Scientist: How does this 78-residue minibinder sit on its target, a DUF3037 domain-containing protein from Nocardioides?

Target: MTRLSYQYVVLRCVPRPDREEFLNVGVVLYCQSTEFLDVAWRCDRDRLSSFAPSLDVDQVCAALDFVEGVCAGDSRGGTAATKPMGQRFGFLRAPKSTVLQPGPVHGGITAEPARALEHLVERLVG

Starting binder: SEDFERFYGSLSESQRQELADAYAAAYDKYGGDNTSALQQAFLNFLEENGIDFAEEEDELIISIFPAYKREMDYLRAQ

In silico complex, binder last:
Amino acid sequence: MTRLSYQYVVLRCVPRPDREEFLNVGVVLYCQSTEFLDVAWRCDRDRLSSFAPSLDVDQVCAALDFVEGVCAGDSRGGTAATKPMGQRFGFLRAPKSTVLQPGPVHGGITAEPARALEHLVERLVG
Amino acid sequence: SEDFERFYGSLSESQRQELADAYAAAYDKYGGDNTSALQQAFLNFLEENGIDFAEEEDELIISIFPAYKREMDYLRAQ
């Protein structure tokens, strides 16, 4: 029976860091043994605008597009996307002061990383 | 923990040594802070030794491995 260890971070929209408020918008999942790195996300404009009326939602969506590029290793992810996958995940999990920030790193076990990612975004983001 | 003690007590002496060797090899290759790689070595040991957990028992494995890691890291620090 195949069991694969994985790591993940929740991506948080943080419009006002001084208020210590955030809304979960996505999940990045890394499985080293299968070389899986991907992001799943929800960028519901009405939900984000209700949460933070002055938020630049296009900026949040652009940040998520950047994360997709880093995960895929394509040009959207700039220089970070050119690194080995483990280093790409390390970059994505590192603390940031931008509008899109990673939460703590968590772990899990799955037979299918892609399905685990789908379940996590459904459970933690909605 | 109670689950760790039951699991570890169920292993033969040679299985305990095999697990320790697999853990040490992953530790040397990936570092002690790469918990996921160390956990993968633990998971591979379970499979190689035919130690089956039901799919619903992933939470049990998740609770057992940190206890094992704590013990091994403590012994390594001695």

Colleague: Its third helix lies against the target's Ser5 strand and Ile109. The following loop and fourth helix hold target Arg3, while binder Tyr30 and Asn34 meet target Gln32. All structures and binding effects here are computed, not measured.

Scientist: Binder Asp58 forms a salt bridge with target Arg3 and touches Ile109. Does D58N give the target a stronger partner?

Colleague: No, a far weaker one is predicted, with no reliable placement. The charge may matter in this particular design.

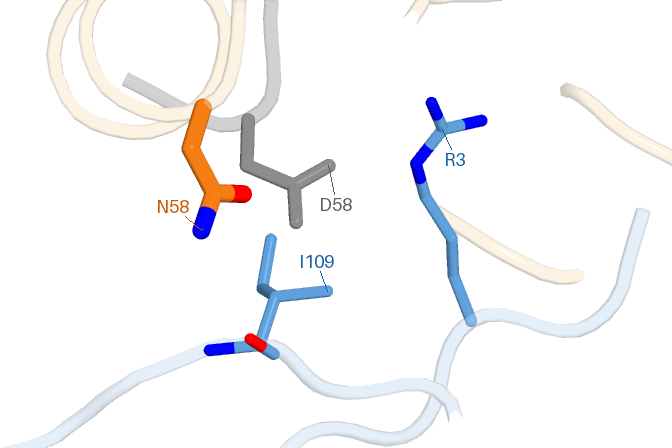
D58N beside target Arg3 and Ile109, with the old side chain gray, the new orange and target residues blue. Dashes in these pictures mark polar contacts in a single prediction; the discussion ignores those that don't recur across predictions.

Scientist: Binder Asn34 hydrogen-bonds to target Gln32, which Ala37 grazes. Leu43 touches target Arg3, Ser5 and Ile109, and Ile62 also meets Ile109. If I introduce N34H, A37P, L43A and I62V, does binding go down?

Colleague: Yes, predicted binding drops sharply, and the pose becomes uncertain. Smaller side chains could uncover Ile109 and proline could disturb the helix, but these effects are inseparable.

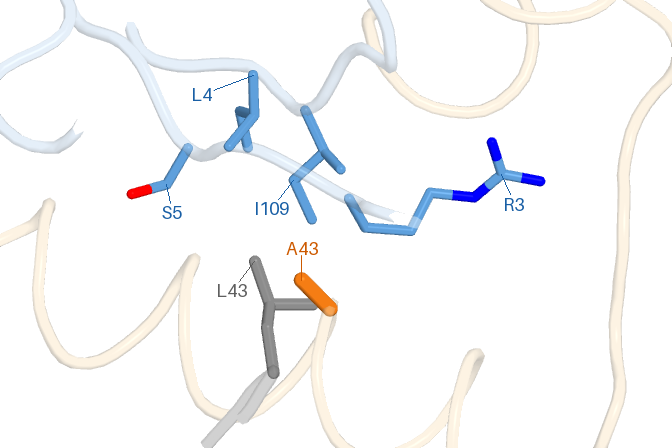
L43A near target Arg3, Leu4, Ser5 and Ile109.

Scientist: The backbone of binder Ala54 hydrogen-bonds to target Arg3. Does A54D make the binder stickier?

Colleague: No, far less sticky in the model, with no dependable arrangement. Even near arginine, an acid may unsettle a loop that binds through its backbone.

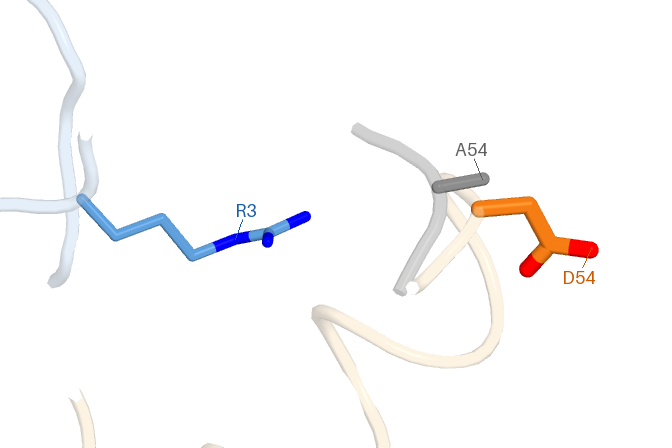
A54D beside target Arg3.

Scientist: Binder Phe53 also offers its backbone to target Arg3. After F53W, does the binder attach better?

Colleague: No, it is predicted to attach much less well, and its position is unclear. The larger ring may distort the loop.

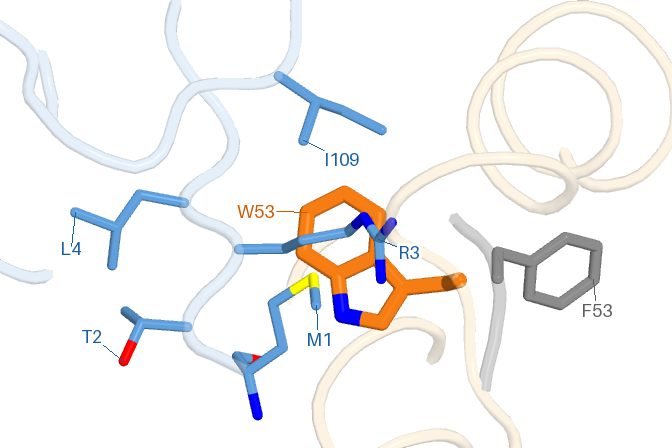
F53W near target Met1, Thr2, Arg3, Leu4 and Ile109.

Scientist: Does F53L, at that same backbone contact, make a stronger partner?

Colleague: No, a weaker one is expected, again without a trustworthy pose, though the loss is smaller. Phenylalanine's particular shape may support the loop.

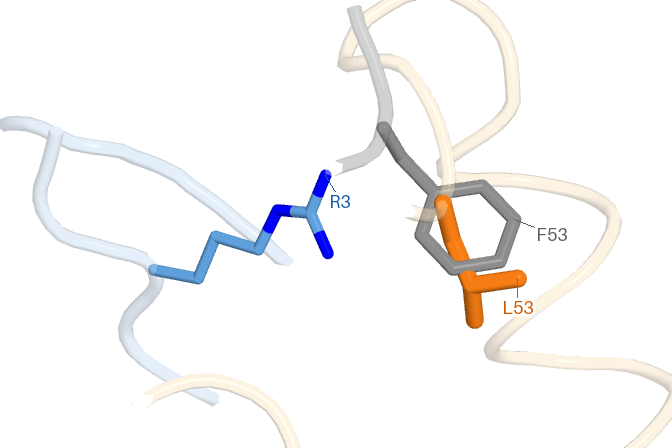
F53L beside target Arg3.

Scientist: Binder Ser36 hydrogen-bonds to target Ser5 through side chain and backbone, and touches Gln7. With S36Q, does binding go down?

Colleague: No, predicted binding goes up, making this the incumbent, our best so far. Gln36 rests against target Ser5, Tyr6, Cys31 and Gln32, and hydrogen-bonds to the target backbone at Tyr30 and Gln32. Its longer reach probably helps. Elsewhere, binder Asp52 gains a salt bridge to Arg3, while Gln39 leaves Ile109.

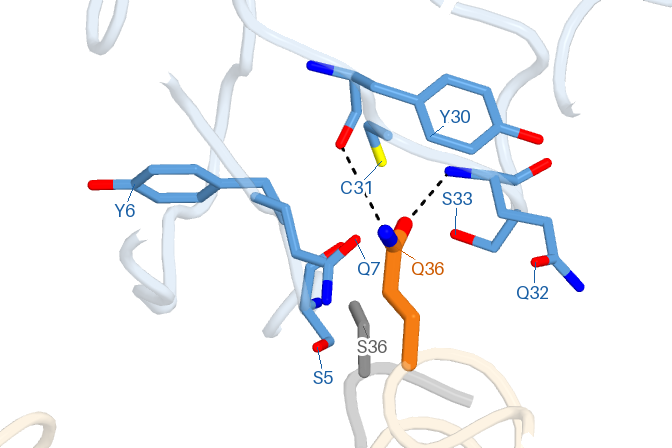
S36Q among target Ser5, Tyr6, Tyr30, Cys31 and Gln32.

Scientist: Binder Leu43 nestles against target Arg3, Leu4, Ser5 and Ile109. Does L43F make it stickier than the incumbent?

Colleague: No, less sticky by prediction. Phe43 retains only Ile109, which binder Ile61 loses. Despite new hydrogen bonds from binder Gln36 and Gln39, the ring seems a poorer fit.

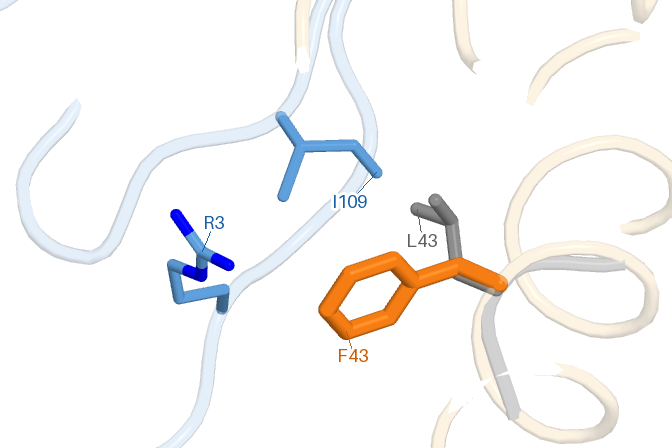
L43F near target Arg3 and Ile109.

Scientist: Binder Glu47 only brushes target Met1 and Thr2, and Glu57 has no lasting contact. After E47D and E57L, does it attach better?

Colleague: No, less well in the model. Asp47 gains a salt bridge to target Arg3, Gln39 regains Ile109, and Leu57 makes no stable contact. Those gains leave the decline unexplained.

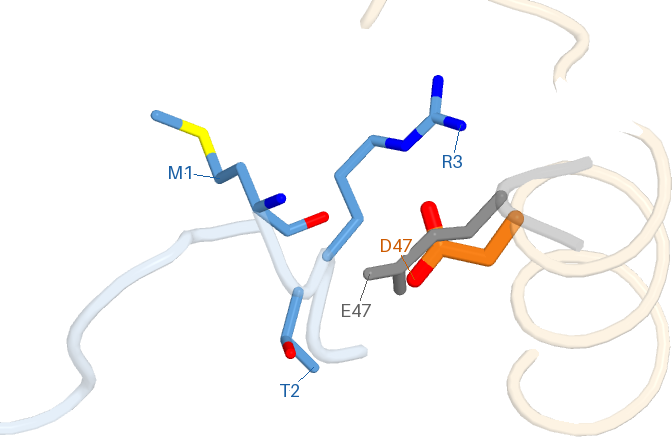
E47D near target Met1, Thr2 and Arg3.

Scientist: Binder Gln36 bonds to the target backbone at Tyr30 and Gln32, and Gln40 at Arg3 and Ser5. Ile61 touches target Arg3 and Ile109, while Glu57 is free. Do Q36N, Q40H, E57Y and I61D make a stronger partner?

Colleague: No, a far weaker one is predicted, with no credible pose. Disrupted backbone bonds or a charge beside hydrophobic Ile109 could be responsible.

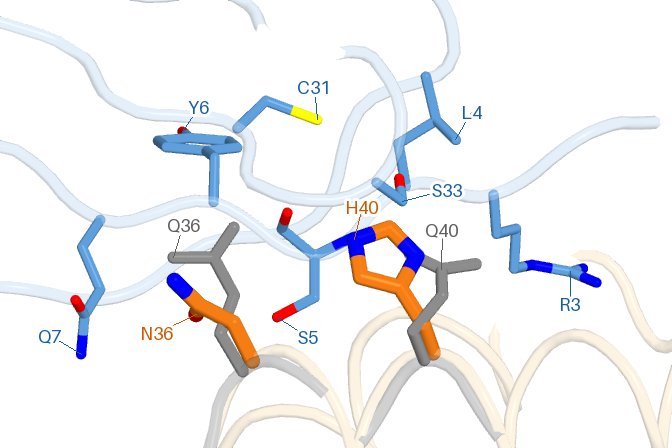
Q36N and Q40H near target Arg3, Ser5, Cys31 and Ser33.

Scientist: If I introduce Q36H and I61V, altering that same backbone-binding glutamine and the isoleucine against target Arg3 and Ile109, does binding go down?

Colleague: Yes, predicted binding falls steeply, leaving the placement unresolved. Histidine may miss glutamine's bonds, and valine offers less hydrophobic surface. Neither is isolated.

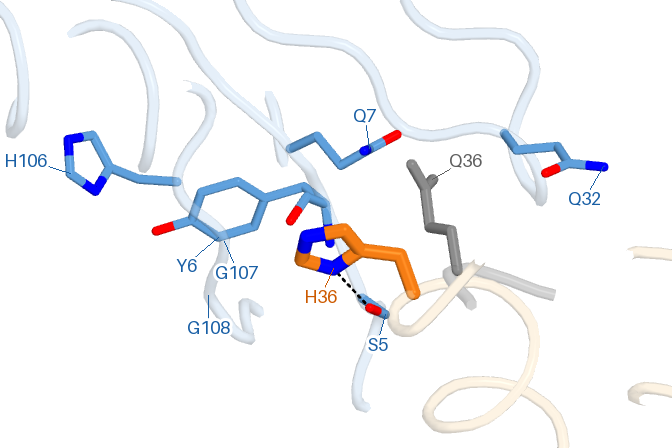
Q36H near target Ser5, Tyr6, Gln7 and Gln32.

Scientist: Binder Pro66 and Arg70, in the fourth helix, make no lasting target contact. Do P66A and R70A make it stickier?

Colleague: Yes, much stickier in the model, and this becomes the incumbent. Neither alanine engages the target, and Asp52's salt bridge disappears, so contacts don't explain it. Alanine suits helices and may steady this one, but the credit belongs to the pair.

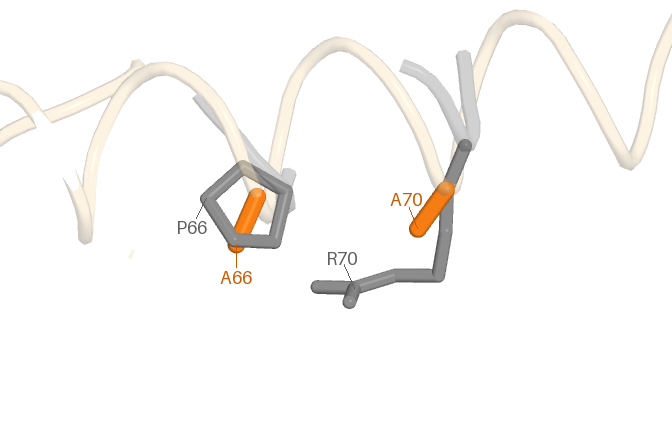
P66A and R70A, with no target residue close enough to draw.

Scientist: Binder Asn44 has no regular target contact, and Asp58 still pairs with target Arg3 and touches Ile109. After N44D and D58N, does it attach better?

Colleague: No, it is expected to attach about as before, so the incumbent stays. Asp44 remains unengaged. Asn58 hydrogen-bonds to Arg3 and the backbone of Ile109, which it still touches. These bonds may replace the salt bridge, so D58N's earlier cost seems to depend on the surrounding sequence.

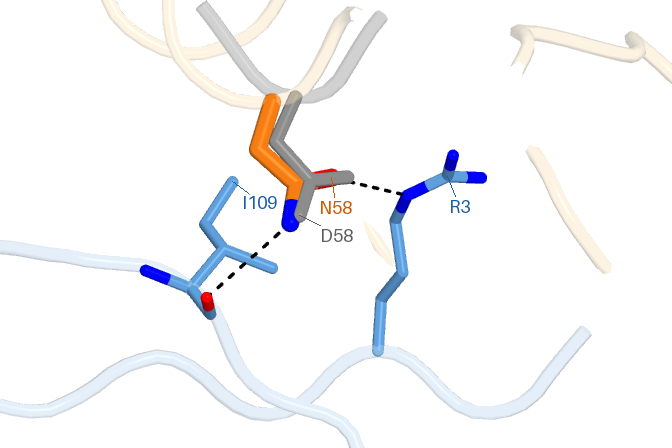
D58N beside target Arg3 and Ile109.

Scientist: Binder Gln39 hydrogen-bonds to target Ser5, while Gln40 bonds to the backbone of Arg3 and Ser5 and touches Ser33. Do Q39Y and Q40K make a stronger partner?

Colleague: No, a much weaker one is predicted, with no convincing placement. Glutamine both donates and accepts hydrogen bonds. Lysine's side chain only donates, and tyrosine may crowd the strand.

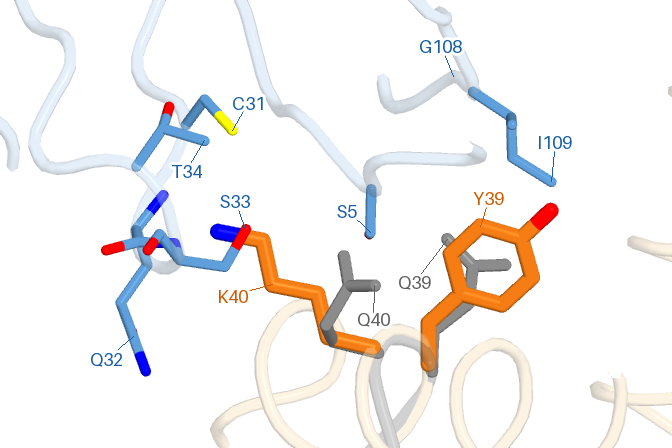
Q39Y and Q40K near target Ser5, Gln32, Ser33 and Ile109.

Scientist: Binder Ser14, Glu56 and Tyr68 lack persistent target contacts, while Asp58 meets target Arg3 and Ile109. With S14E, E56D, D58N and Y68F, does binding go down?

Colleague: No, predicted binding rises, giving a new incumbent. Asn58 again bonds to Arg3 and Ile109's backbone, while the other three stay unengaged. They may act through the binder's fold, but no single edit can be credited.

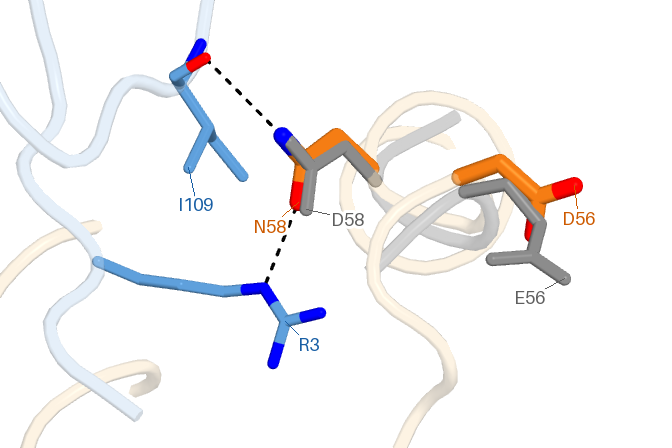
D58N and E56D with target Arg3 and Ile109.

Scientist: Binder Gln40 holds the target backbone at Arg3 and Ser5 and touches Leu4 and Ser33. Phe53's backbone bonds to Arg3. Do Q40S and F53D make it stickier?

Colleague: No, far less sticky by prediction, and the pose is doubtful. Serine may fall short of the strand, and aspartate may leave the loop unsupported.

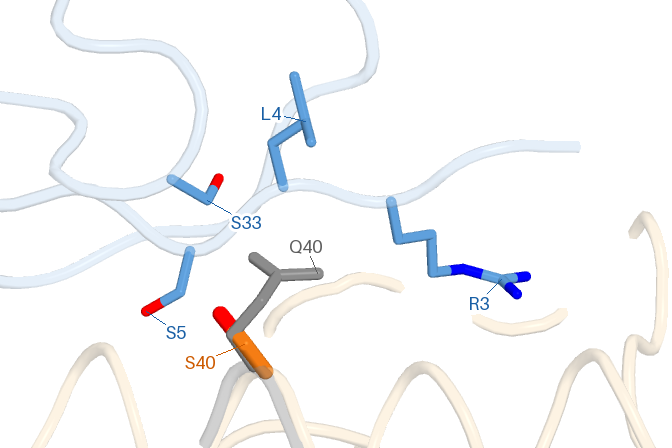
Q40S near target Arg3, Leu4, Ser5 and Ser33.

Scientist: Binder Asn58 hydrogen-bonds to target Arg3 and the backbone of Ile109. After N58L, does it attach better?

Colleague: No, much less well in the model. Leucine touches both but forms neither bond. Binder Ala54 and Ile61 also lose Arg3, and Glu55 loses Met1. A polar side chain here probably helps position the arginine.

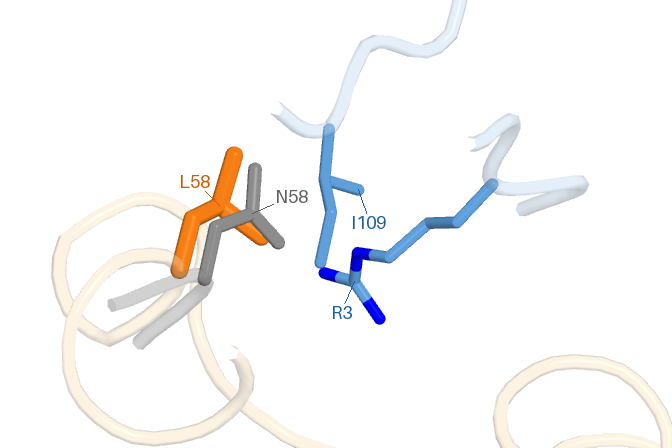
N58L beside target Arg3 and Ile109.

Scientist: Binder Gln36 bonds to the target backbone at Tyr30 and Gln32, and Asn58 to Arg3 and Ile109. Glu47 skims target Met1, and Leu60 has no lasting contact. Do Q36D, E47D, N58D and L60F make a stronger partner?

Colleague: No, a far weaker one is predicted. Asp36 bonds to target Ser5 instead, Asp58 merely touches Ile109, and Phe60 stays unengaged. Target Arg3 now bonds to Asp47 and Ile51's backbone, leaving Phe53 and Ala54, while binder Asn34 loses Gln32. The rearranged network seems a poor exchange.

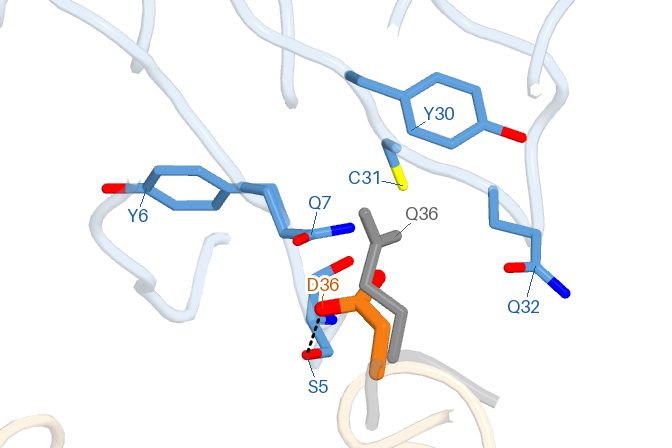
Q36D near target Ser5, Tyr6, Gln7, Tyr30 and Gln32.

Scientist: Which candidate is best overall?

Colleague: The one carrying S14E, S36Q, E56D, D58N, P66A, Y68F and R70A. It is predicted to bind far better than the start, with a confidently modelled interface.

Its sequence: SEDFERFYGSLSEEQRQELADAYAAAYDKYGGDNTQALQQAFLNFLEENGIDFAEDENELIISIFAAFKAEMDYLRAQ

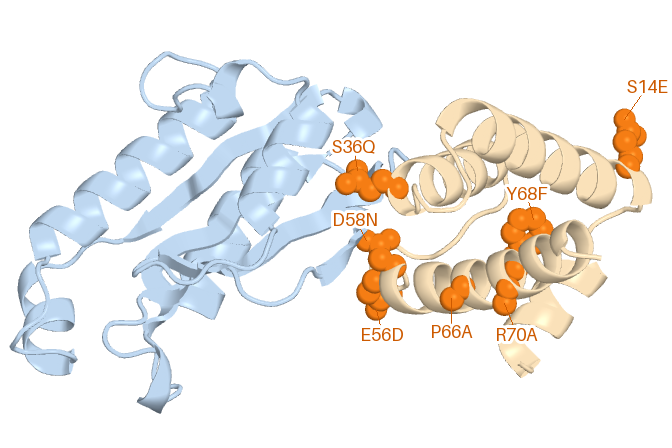
The final complex, with the target pale blue, the binder pale orange and changed side chains as orange spheres.

Scientist: What does this target want from a binder?

Colleague: The predictions favor long, neutral, polar side chains along the third helix: Gln36 and Gln40 reaching the target's backbone, and Gln39 bonding to its Ser5. Just before them, Asn34 meets target Gln32. Around target Ile109 they favor aliphatic Leu43, Ile61 and Ile62. Target Arg3 is best held by the backbones of binder Phe53 and Ala54, plus a polar residue at 58, asparagine in the best design. Away from the interface, they favor alanines at 66 and 70 together.

They disfavor phenylalanine at 43, leucine at 58 and the replacements tried at 53 and 54. Candidates replacing Gln36 or Gln40 also fare poorly, though always alongside other edits. Avoid assuming that another salt bridge to Arg3 improves predicted binding.